# Side-chain substitutions in a minibinder against a bacterial O-methyltransferase

The target was a bacterial O-methyltransferase.

Target sequence: MQKEFLQNDKNITTYALNTFKPEDNILKEIRERAKKLDIPGIHVSDMDGKHLEILISMAKAEKVVEVGTLAGYSGICIARGMRNKGVLHTIEIEQKHFEAAAQSFKNAKVDHLVKQHLGSALSVLAELEKEAPFDAIFIDADKVSYPDYLTWAEKNIKIGGVIIADNTFAWGHINDSHFETLELEKQVKSIREFNYRIANNSQFIATILPTGEGLTVGVRVS

Starting binder sequence: MEKKELTEAEYSRQLKELAKQSDDKRDFSERIEALAIELGYTTRADRRAFSHQILSALYKYLGAR

Folding the sequences together gives this model.
């Protein structure tokens, strides 16, 4: 039977959510607190949070980087996958988001695993390079810089380590041939470059998982 | 219904409000789709054109990060 790469049947989604229950009350409260603080509700979904926890656990990752903390939702999911070992370096440029995430990590009792960095992601990554290699990186910040984040990850992720990037369907525009604005074109082409490079780098086994946002995953094998 | 075209400033304001109301990226996308329909972008082609326009404003909102 031929199956579509993407499924969009809400009945299947309901079954998965009811069966696996990926979001607990701690995670729900992160979303609620973010709303009260006027932080954008652009967190990963409940299932994608669980995907991150599982991927980190499978990689046995103890030294992890997150680019884009926001309110800390994905950072908590990642930290939970680390099995109470190691360090998550999470990078956020906005002071308000940085402070909200600090409280989120405390509320989730993962703050002992988390080192927060306030600043430009490329500047912080340059500093973190001296602590390489890393076990995993999760990329979920400015899309124009995705190729630069990949360049960093290609150098600094160990053999057996994992690269994970969100929004890699470019909000549904990943395969468009025409763009109304230069801004959209720049973002989509940056994500395309990211996907193309990791798919064609023989040091990696890579795919894009058919989540709603597109989740590119690469494992370094050489 | 005739499509209502917003200015870039109006799109940016609507986007910020929708993002603040949203639970996650999926909910945000659904709210953007609902806005498109409310503004008269009701065919698949219209919604795709709307998505192009609103994503330009999204870049300015999110790209400041």
């Amino acid at each position: 039977m031929q199956k579509e790469f993407l499924q969009n049947d809400k009945n299947i989604t309901t079954y998965a959510l009811n069966t696996f229950k990926p979001e607990d009350n701690i995670l729900k409260e992160i979303r609620e607190r973010a709303k009260k603080l006027d932080i954008p509700g652009i967190h990963v979904s409940d299932m994608d949070g669980k995907h991150l926890e599982i991927l980190i656990s499978m990689a046995k990752a103890e030294k992890v980087v997150e680019v884009g903390t926001l309110a800390g939702y994905s950072g908590i999911c990642i930290a939970r996958g680390m099995r109470n070992k190691g360090v998550l370096h999470t990078i956020e440029i906005e002071q308000k988001h940085f402070e909200a995430a600090a409280q989120s990590f405390k509320n989730a009792k993962v703050d002992h695993l988390v080192k927060q960095h306030l600043g430009s992601a490329l500047s912080v990554l340059a500093e973190l390079e001296k602590e390489a290699p890393f076990d995993a990186i999760f990329i979920d910040a400015d899309k124009v810089s995705y190729p630069d984040y990949l360049t960093w990850a290609e150098k600094n992720i160990k053999i057996g380590g994992v690269i994970i990037a969100d929004n890699t369907f470019a909000w549904g525009h990943i395969n468009d041939s025409h763009f109304e604005t230069l801004e959209l074109e720049k973002q989509v082409k940056s994500i395309r470059e990211f996907n193309y490079r990791i798919a064609n780098n023989s040091q990696f086994i890579a795919t894009i998982l058919p989540t709603g946002e597109g989740l590119t995953v690469g494992v370094r094998v050489s | 219904m005739e499509k209502k075209e917003l200015t870039e400033a109006e799109y940016s304001r609507q986007l910020k409000e929708l993002a603040k109301q949203s639970d996650d990226k999926r909910d945000f996308s659904e709210r953007i789709e609902a806005l498109a329909i409310e503004l008269g972008y009701t065919t698949r082609a219209d919604r795709r054109a709307f998505s192009h326009q609103i994503l330009s404003a999204l870049y300015k909102y999110l790209g400041a990060r």

All structures and binding effects described here were predicted by computation, and none was measured.

1. For Leu55Gly, the predicted outcome was essentially no change in affinity. Leu55, in the binder's third helix, had packed against the target's Trp171, His173 and Leu184, whereas glycine only grazed Thr181. The binder's Ser56 lost its packing on Thr181, and its Leu62 gained contact with Trp171, which may have offset the missing side chain. The starting sequence remained the working design.

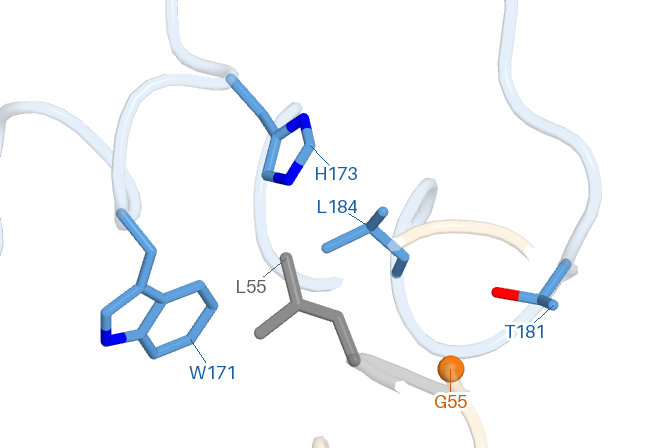
Leu55Gly beside the target's Trp171, His173, Thr181 and Leu184, with the old side chain in gray, the new residue in orange and target residues in blue. In every panel, a dashed line is a polar contact in that particular model; the text goes by what most predictions agree on, which may be fewer bonds.

2. Upon the substitution Leu55Val, the complex was predicted to form about as readily as before. The shorter, branched side chain still met the target's Trp171 and Leu184 but no longer reached His173, a contact that therefore appeared dispensable. Leucine was retained.

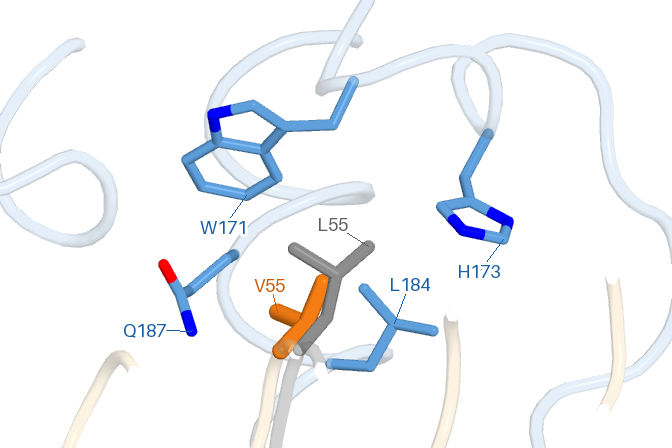
Leu55Val with the target's Trp171, His173, Leu184 and Gln187.

3. The candidate Ser22Gln showed a large predicted loss of affinity and was set aside. Ser22, in the loop after the binder's first helix, had rested against the target's Gly41. With glutamine, the binder could not be placed reliably on the target. Because glycine has no side chain, a partner can lie very close to its backbone, and the longer glutamine may not have fitted.

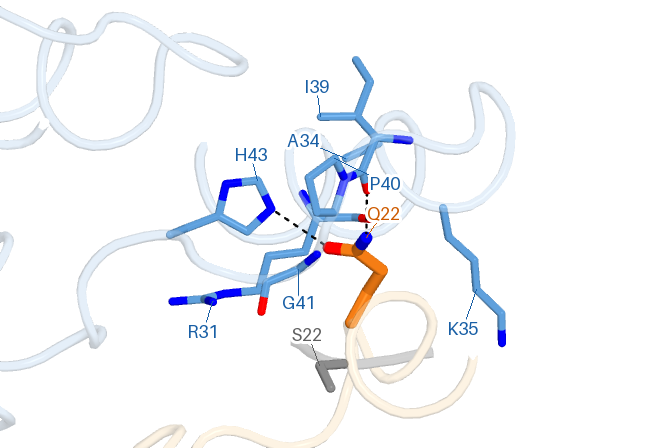
Ser22Gln with the target's Arg31, Ala34, Lys35, Ile39, Pro40, Gly41 and His43.

4. Relative to the working design, Phe28Lys was predicted to bind far worse, and it was not kept. Phe28, in the binder's second helix, had packed on Ile42 in a target loop. The lysine candidate yielded no dependable model of the complex. A flexible, charged side chain was presumably a poor replacement for an aromatic ring against this nonpolar residue.

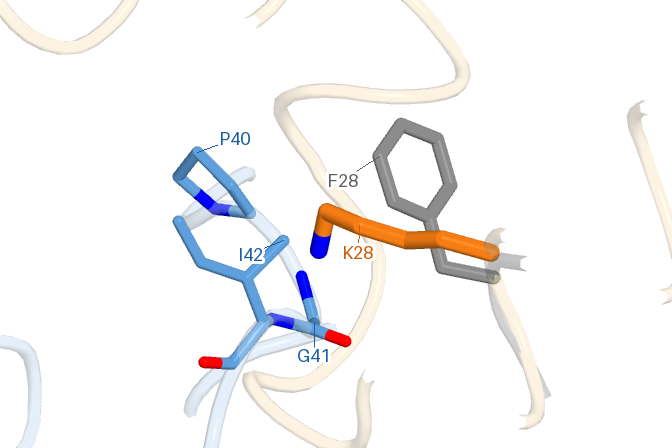
Phe28Lys, laid onto the earlier design's pose, with the target's Pro40, Gly41 and Ile42.

5. Lys25Phe gave a worse predicted binder and was discarded. Lys25, in the second helix, had formed salt bridges with the target's Asp140 and Asp166, a hydrogen bond with Asn167 and a backbone hydrogen bond with His43, while packing on Ile42, His43, Asn167 and Glu213. Phenylalanine packed on Ile42, Trp171 and Glu213 but made none of the polar bonds. Elsewhere, the binder's Ala49 gained contact with the target's Glu180, while Phe28 lost Ile42 and Leu55 lost Leu184. Nonpolar packing apparently could not replace a positive charge in this acidic site.

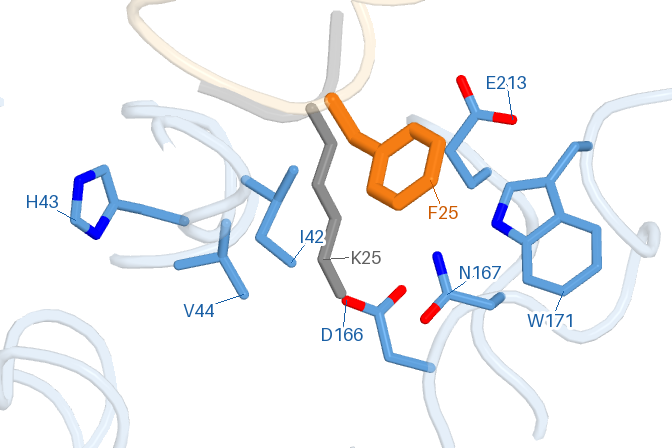
Lys25Phe with the target's Ile42, His43, Val44, Asp166, Asn167, Trp171 and Glu213.

6. For Phe28Arg, the predicted outcome was a large loss of affinity. As with lysine, no reliable binding arrangement emerged once the ring that packed on the target's Ile42 was gone. Together, these candidates suggested that a long, positively charged side chain did not suit the position, although no other nonpolar residue was tested. Phenylalanine stayed.

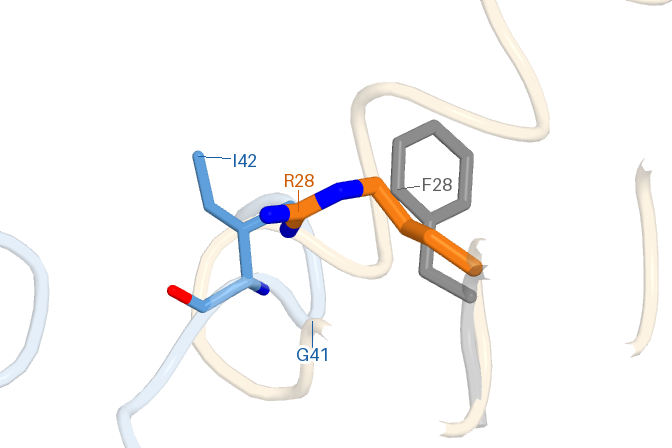
Phe28Arg, laid onto the earlier design's pose, with the target's Gly41 and Ile42.

7. With Lys25Ile, the complex was predicted to form far less readily, and the substitution was dropped. The binder's position on the target became uncertain, so new contacts could not be assigned. Isoleucine has neither the reach nor the charge of lysine, and the likely cost was again the pairing with the target's Asp140 and Asp166.

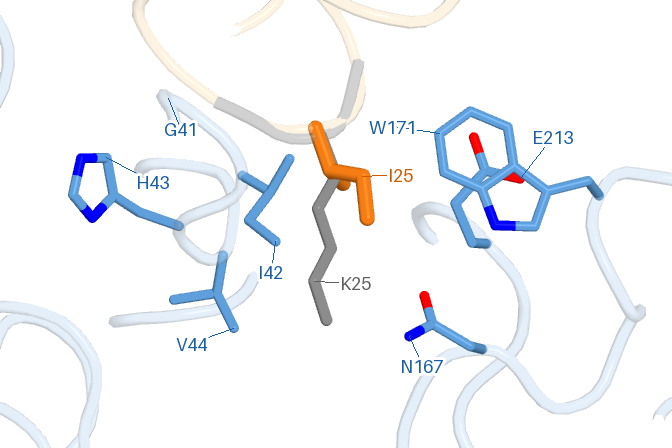
Lys25Ile with the target's Gly41, Ile42, His43, Val44, Asn167, Trp171 and Glu213.

8. The candidate Leu55Ile was roughly level with the working design in predicted affinity. Like valine, isoleucine packed on the target's Trp171 and Leu184 and gave up His173. This largely nonpolar patch seemed indifferent to where the side chain branched, and the working design was unchanged.

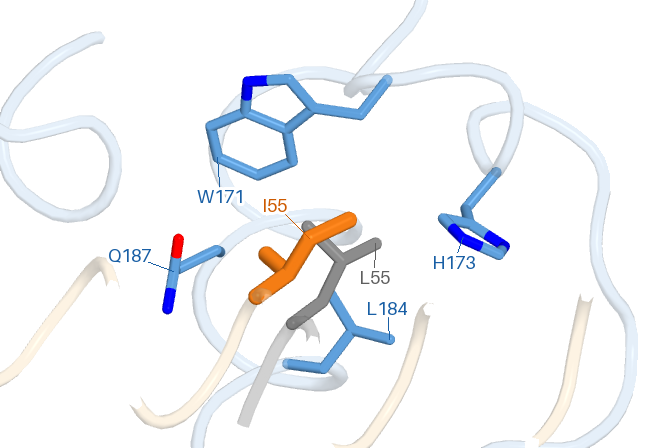
Leu55Ile with the target's Trp171, His173, Leu184 and Gln187.

9. Compared with the working design, Leu55Met was predicted to bind about equally well. The flexible methionine kept the packing on the target's Trp171 but lost His173 and Leu184. Considered alongside glycine, valine and isoleucine, it indicated that position 55 lay in the interface without being decisive for it. Leucine again stayed.

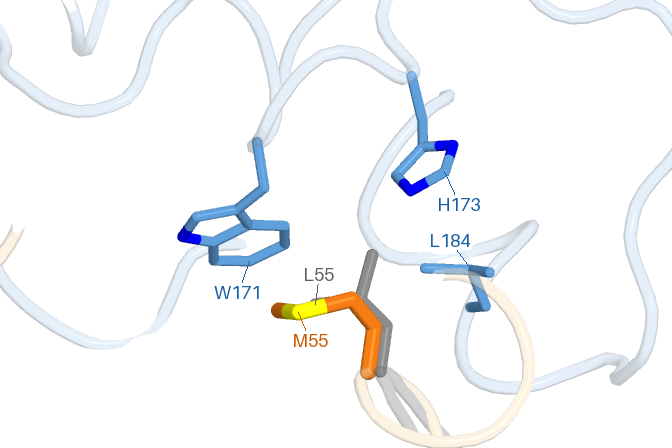
Leu55Met with the target's Trp171, His173 and Leu184.

10. Arg65Phe brought no appreciable change in predicted binding and was not adopted. Arg65, the binder's last residue, had only brushed the target's Ile93 and His97. Phenylalanine packed on Ile42 instead, a chemically suitable partner, but the binder's Tyr61 lost its contact with the target's Pro40. The gain and the loss may have cancelled.

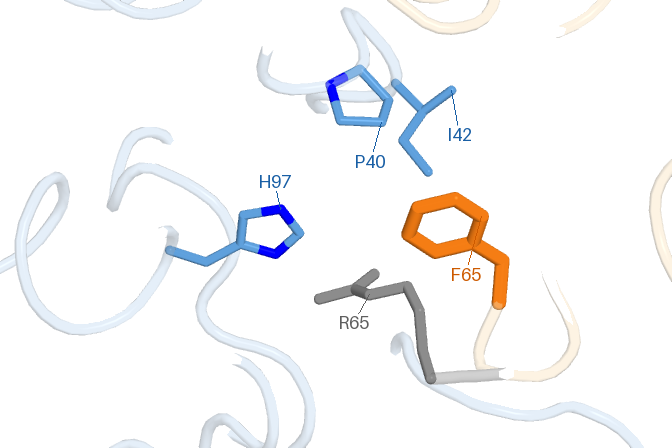
Arg65Phe, with the old binder laid onto the new pose, near the target's Pro40, Ile42 and His97.

11. For Arg48His, the predicted outcome was little or no change in affinity. Arg48, in the third helix, had formed a salt bridge with the target's Asp176 and a hydrogen bond to the backbone of Gly172. Histidine lost these but hydrogen-bonded to Asp176 and packed on His173. A hydrogen-bonding ring thus seemed to serve about as well as a full charge. Arginine was retained.

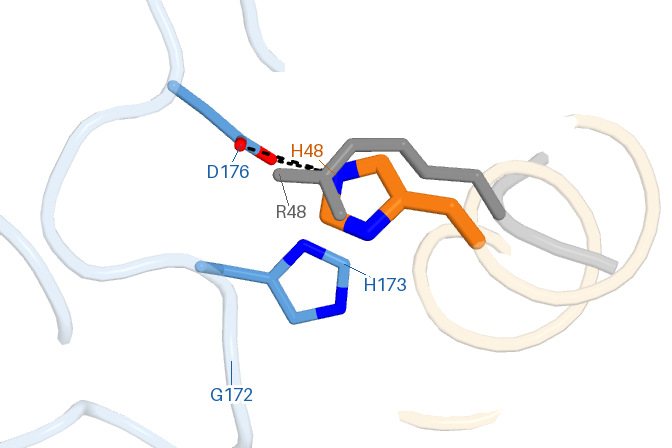
Arg48His with the target's Gly172, His173 and Asp176.

12. After the substitution Tyr59Leu, the complex was predicted to form about as readily. Tyr59, further along the third helix, had packed on the target's Val144, Glu183 and Gln187. Leucine kept Glu183 and Gln187 and exchanged Val144 for Trp171, suggesting that nonpolar bulk sufficed without a ring or hydroxyl group. The working design kept its tyrosine.

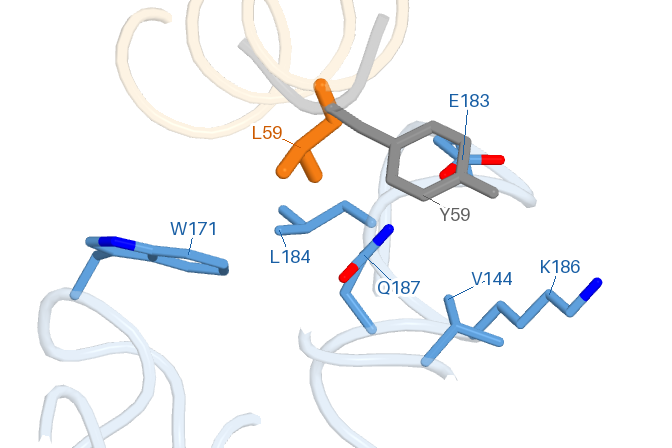
Tyr59Leu with the target's Val144, Trp171, Glu183, Leu184, Lys186 and Gln187.

13. The candidate Lys25Thr showed a large predicted loss of affinity, and lysine was kept. No trustworthy model of the complex was obtained. Threonine is polar but short and uncharged, so it could not be expected to reproduce the salt bridges to the target's Asp140 and Asp166. Every replacement at this position had removed the charge and lowered predicted binding. The contacts did not show why threonine and isoleucine fared worse than phenylalanine, though the ring's packing may have softened its loss.

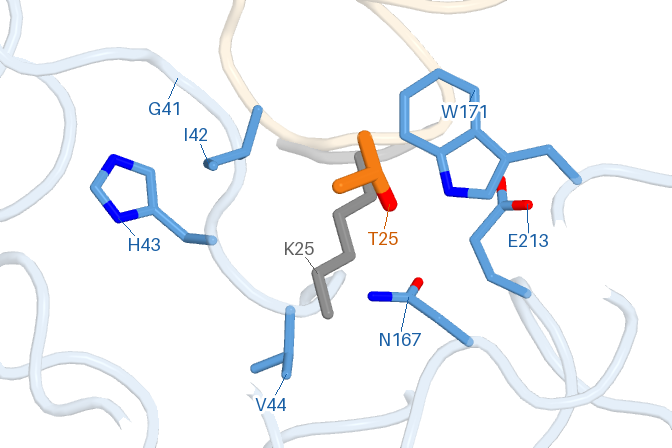
Lys25Thr with the target's Gly41, Ile42, His43, Val44, Asn167, Trp171 and Glu213.

14. Relative to the working design, Lys20Arg was predicted to bind better. In the binder's first helix, both the old lysine and the new arginine packed on the target's Asp38, and neither formed a salt bridge with it. Arginine's broad, charged tip is generally compatible with an acidic neighbour, but the contacts did not explain the gain. This candidate became the working design.

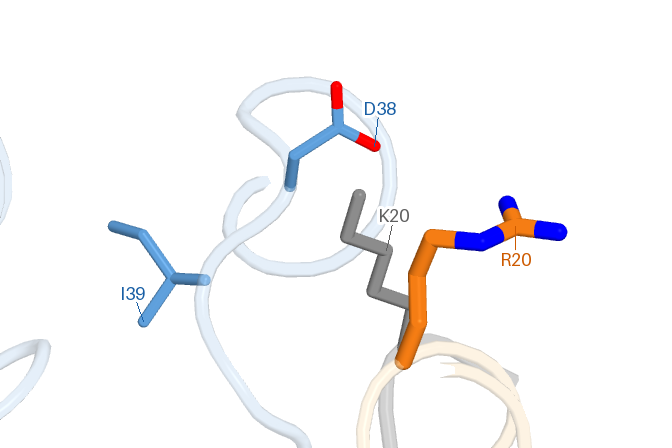
Lys20Arg with the target's Asp38 and Ile39.

15. Gln53Asp gave a far worse predicted binder and was not carried forward. Gln53, in the third helix, had made only glancing contact with the target's Glu180 and Thr181. Aspartate placed a negative charge close to Glu180, and repulsion was the probable cause of the loss. A hydrogen bond from the binder's Arg48 to the target's His173 also disappeared, as did packing of the binder's Leu62 on the target's Pro40.

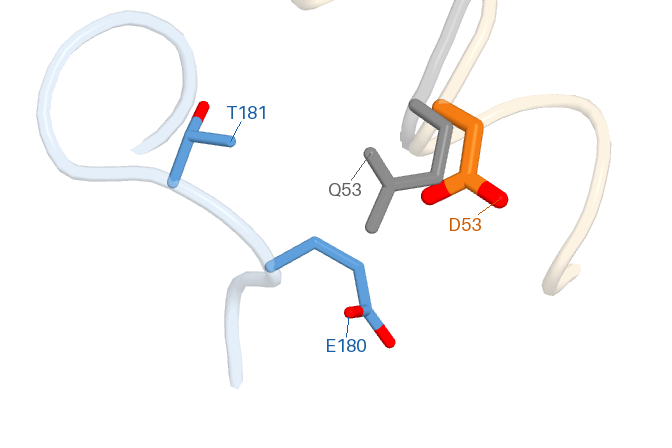
Gln53Asp with the target's Glu180 and Thr181.

16. For Ser22Ala, the predicted outcome was a gain of affinity. Alanine packed on the target's Gly41 as serine had, while the binder's Arg65 gained contact with the target's Ile93 and its Leu62 lost contact with Pro40. Read with the glutamine result, this suggested a tight site suited to a small side chain, perhaps with no use for serine's hydroxyl group. The substitution joined Lys20Arg in the working design.

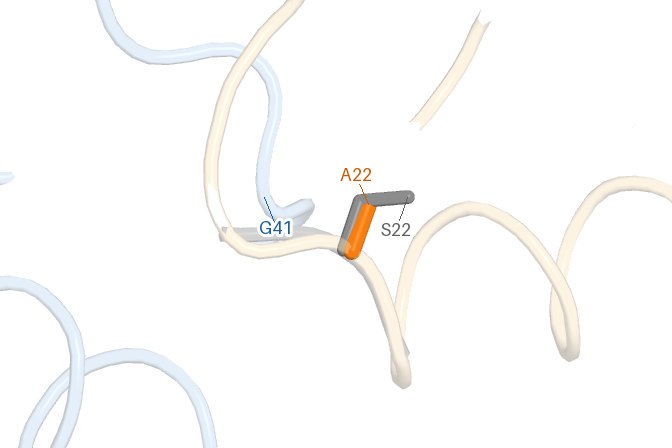
Ser22Ala with the target's Gly41.

17. Upon the substitution Leu35Ala, the complex was predicted to form about as readily as before. Neither residue at this position in the binder's second helix made lasting contact with the target, which probably explained the tolerance. The binder's Tyr59 lost its packing on the target's Glu183 at no evident cost. Leucine was retained.

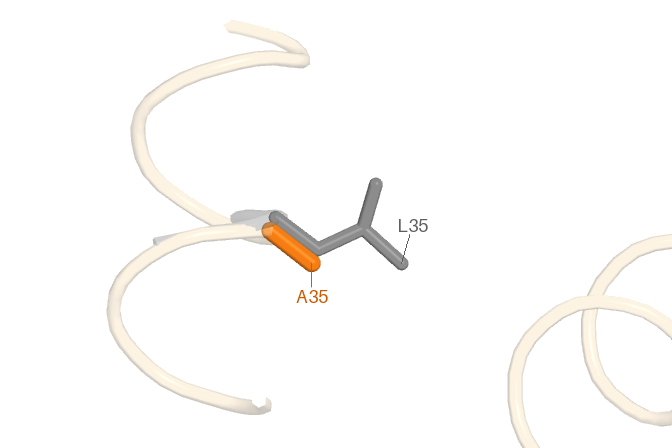
Leu35Ala, with no target residue close enough to be drawn.

18. The candidate Gln53Arg showed a predicted gain of affinity. Where glutamine had scarcely met the target's Glu180 and Thr181, arginine formed a salt bridge with Glu180, although the binder's Tyr59 lost its packing on the target's Glu183. The opposite effects of aspartate and arginine pointed to charge complementarity with Glu180 as the explanation. The substitution was added to the working design.

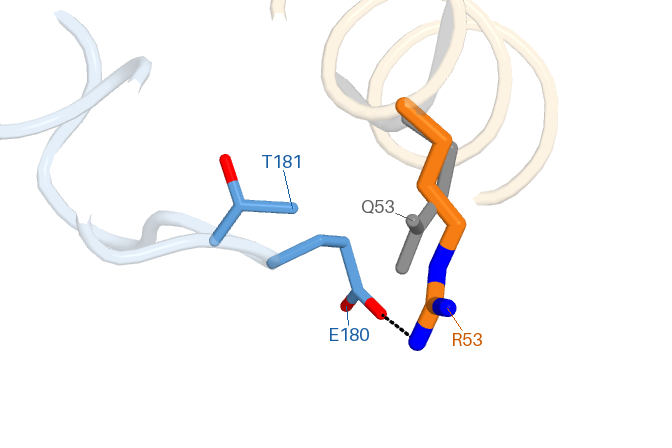
Gln53Arg with the target's Glu180 and Thr181.

The best design overall carried Lys20Arg, Ser22Ala and Gln53Arg. It was predicted to bind far better than the starting design, and its interface was modelled with confidence.

Final binder sequence: MEKKELTEAEYSRQLKELARQADDKRDFSERIEALAIELGYTTRADRRAFSHRILSALYKYLGAR

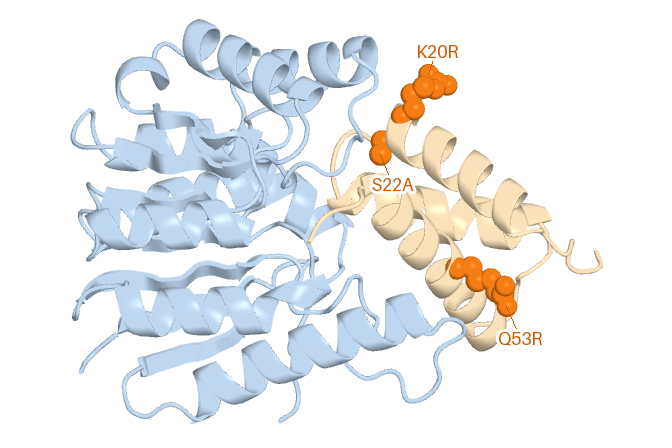
The whole final complex, with the target in pale blue, the binder in pale orange and the side chains that differ from the start as orange spheres.

The predictions favored a binder anchored on the target's loop from Pro40 to His43 and in the acidic site beside it. At binder position 25 they favored lysine, which reached the target's Asp140, Asp166 and Asn167. At position 28 they favored phenylalanine, which covered the target's Ile42 and, in the final model, Trp171. Position 22 was best served by a small residue against the target's Gly41, with alanine preferred to serine. At position 20, arginine was preferred to lysine beside the target's Asp38, for reasons that remained unclear.

Along the third helix, the predictions favored a positive charge at position 53, opposite the target's Glu180. Position 48 accepted arginine or histidine as a partner for the target's Asp176, position 59 accepted tyrosine or leucine, and position 55 tolerated every replacement tried, even glycine. The substitutions at positions 35 and 65 made little difference. Other binder residues made polar contacts in the final model, including Asp23 with the target's Lys35, His52 with His173 and Asp176, and Lys60 with Glu183, but they were never varied and their importance was untested.

The changes to avoid, according to the predictions, were an uncharged residue at position 25, a positively charged one at position 28, a long side chain at position 22 and a negative charge at position 53.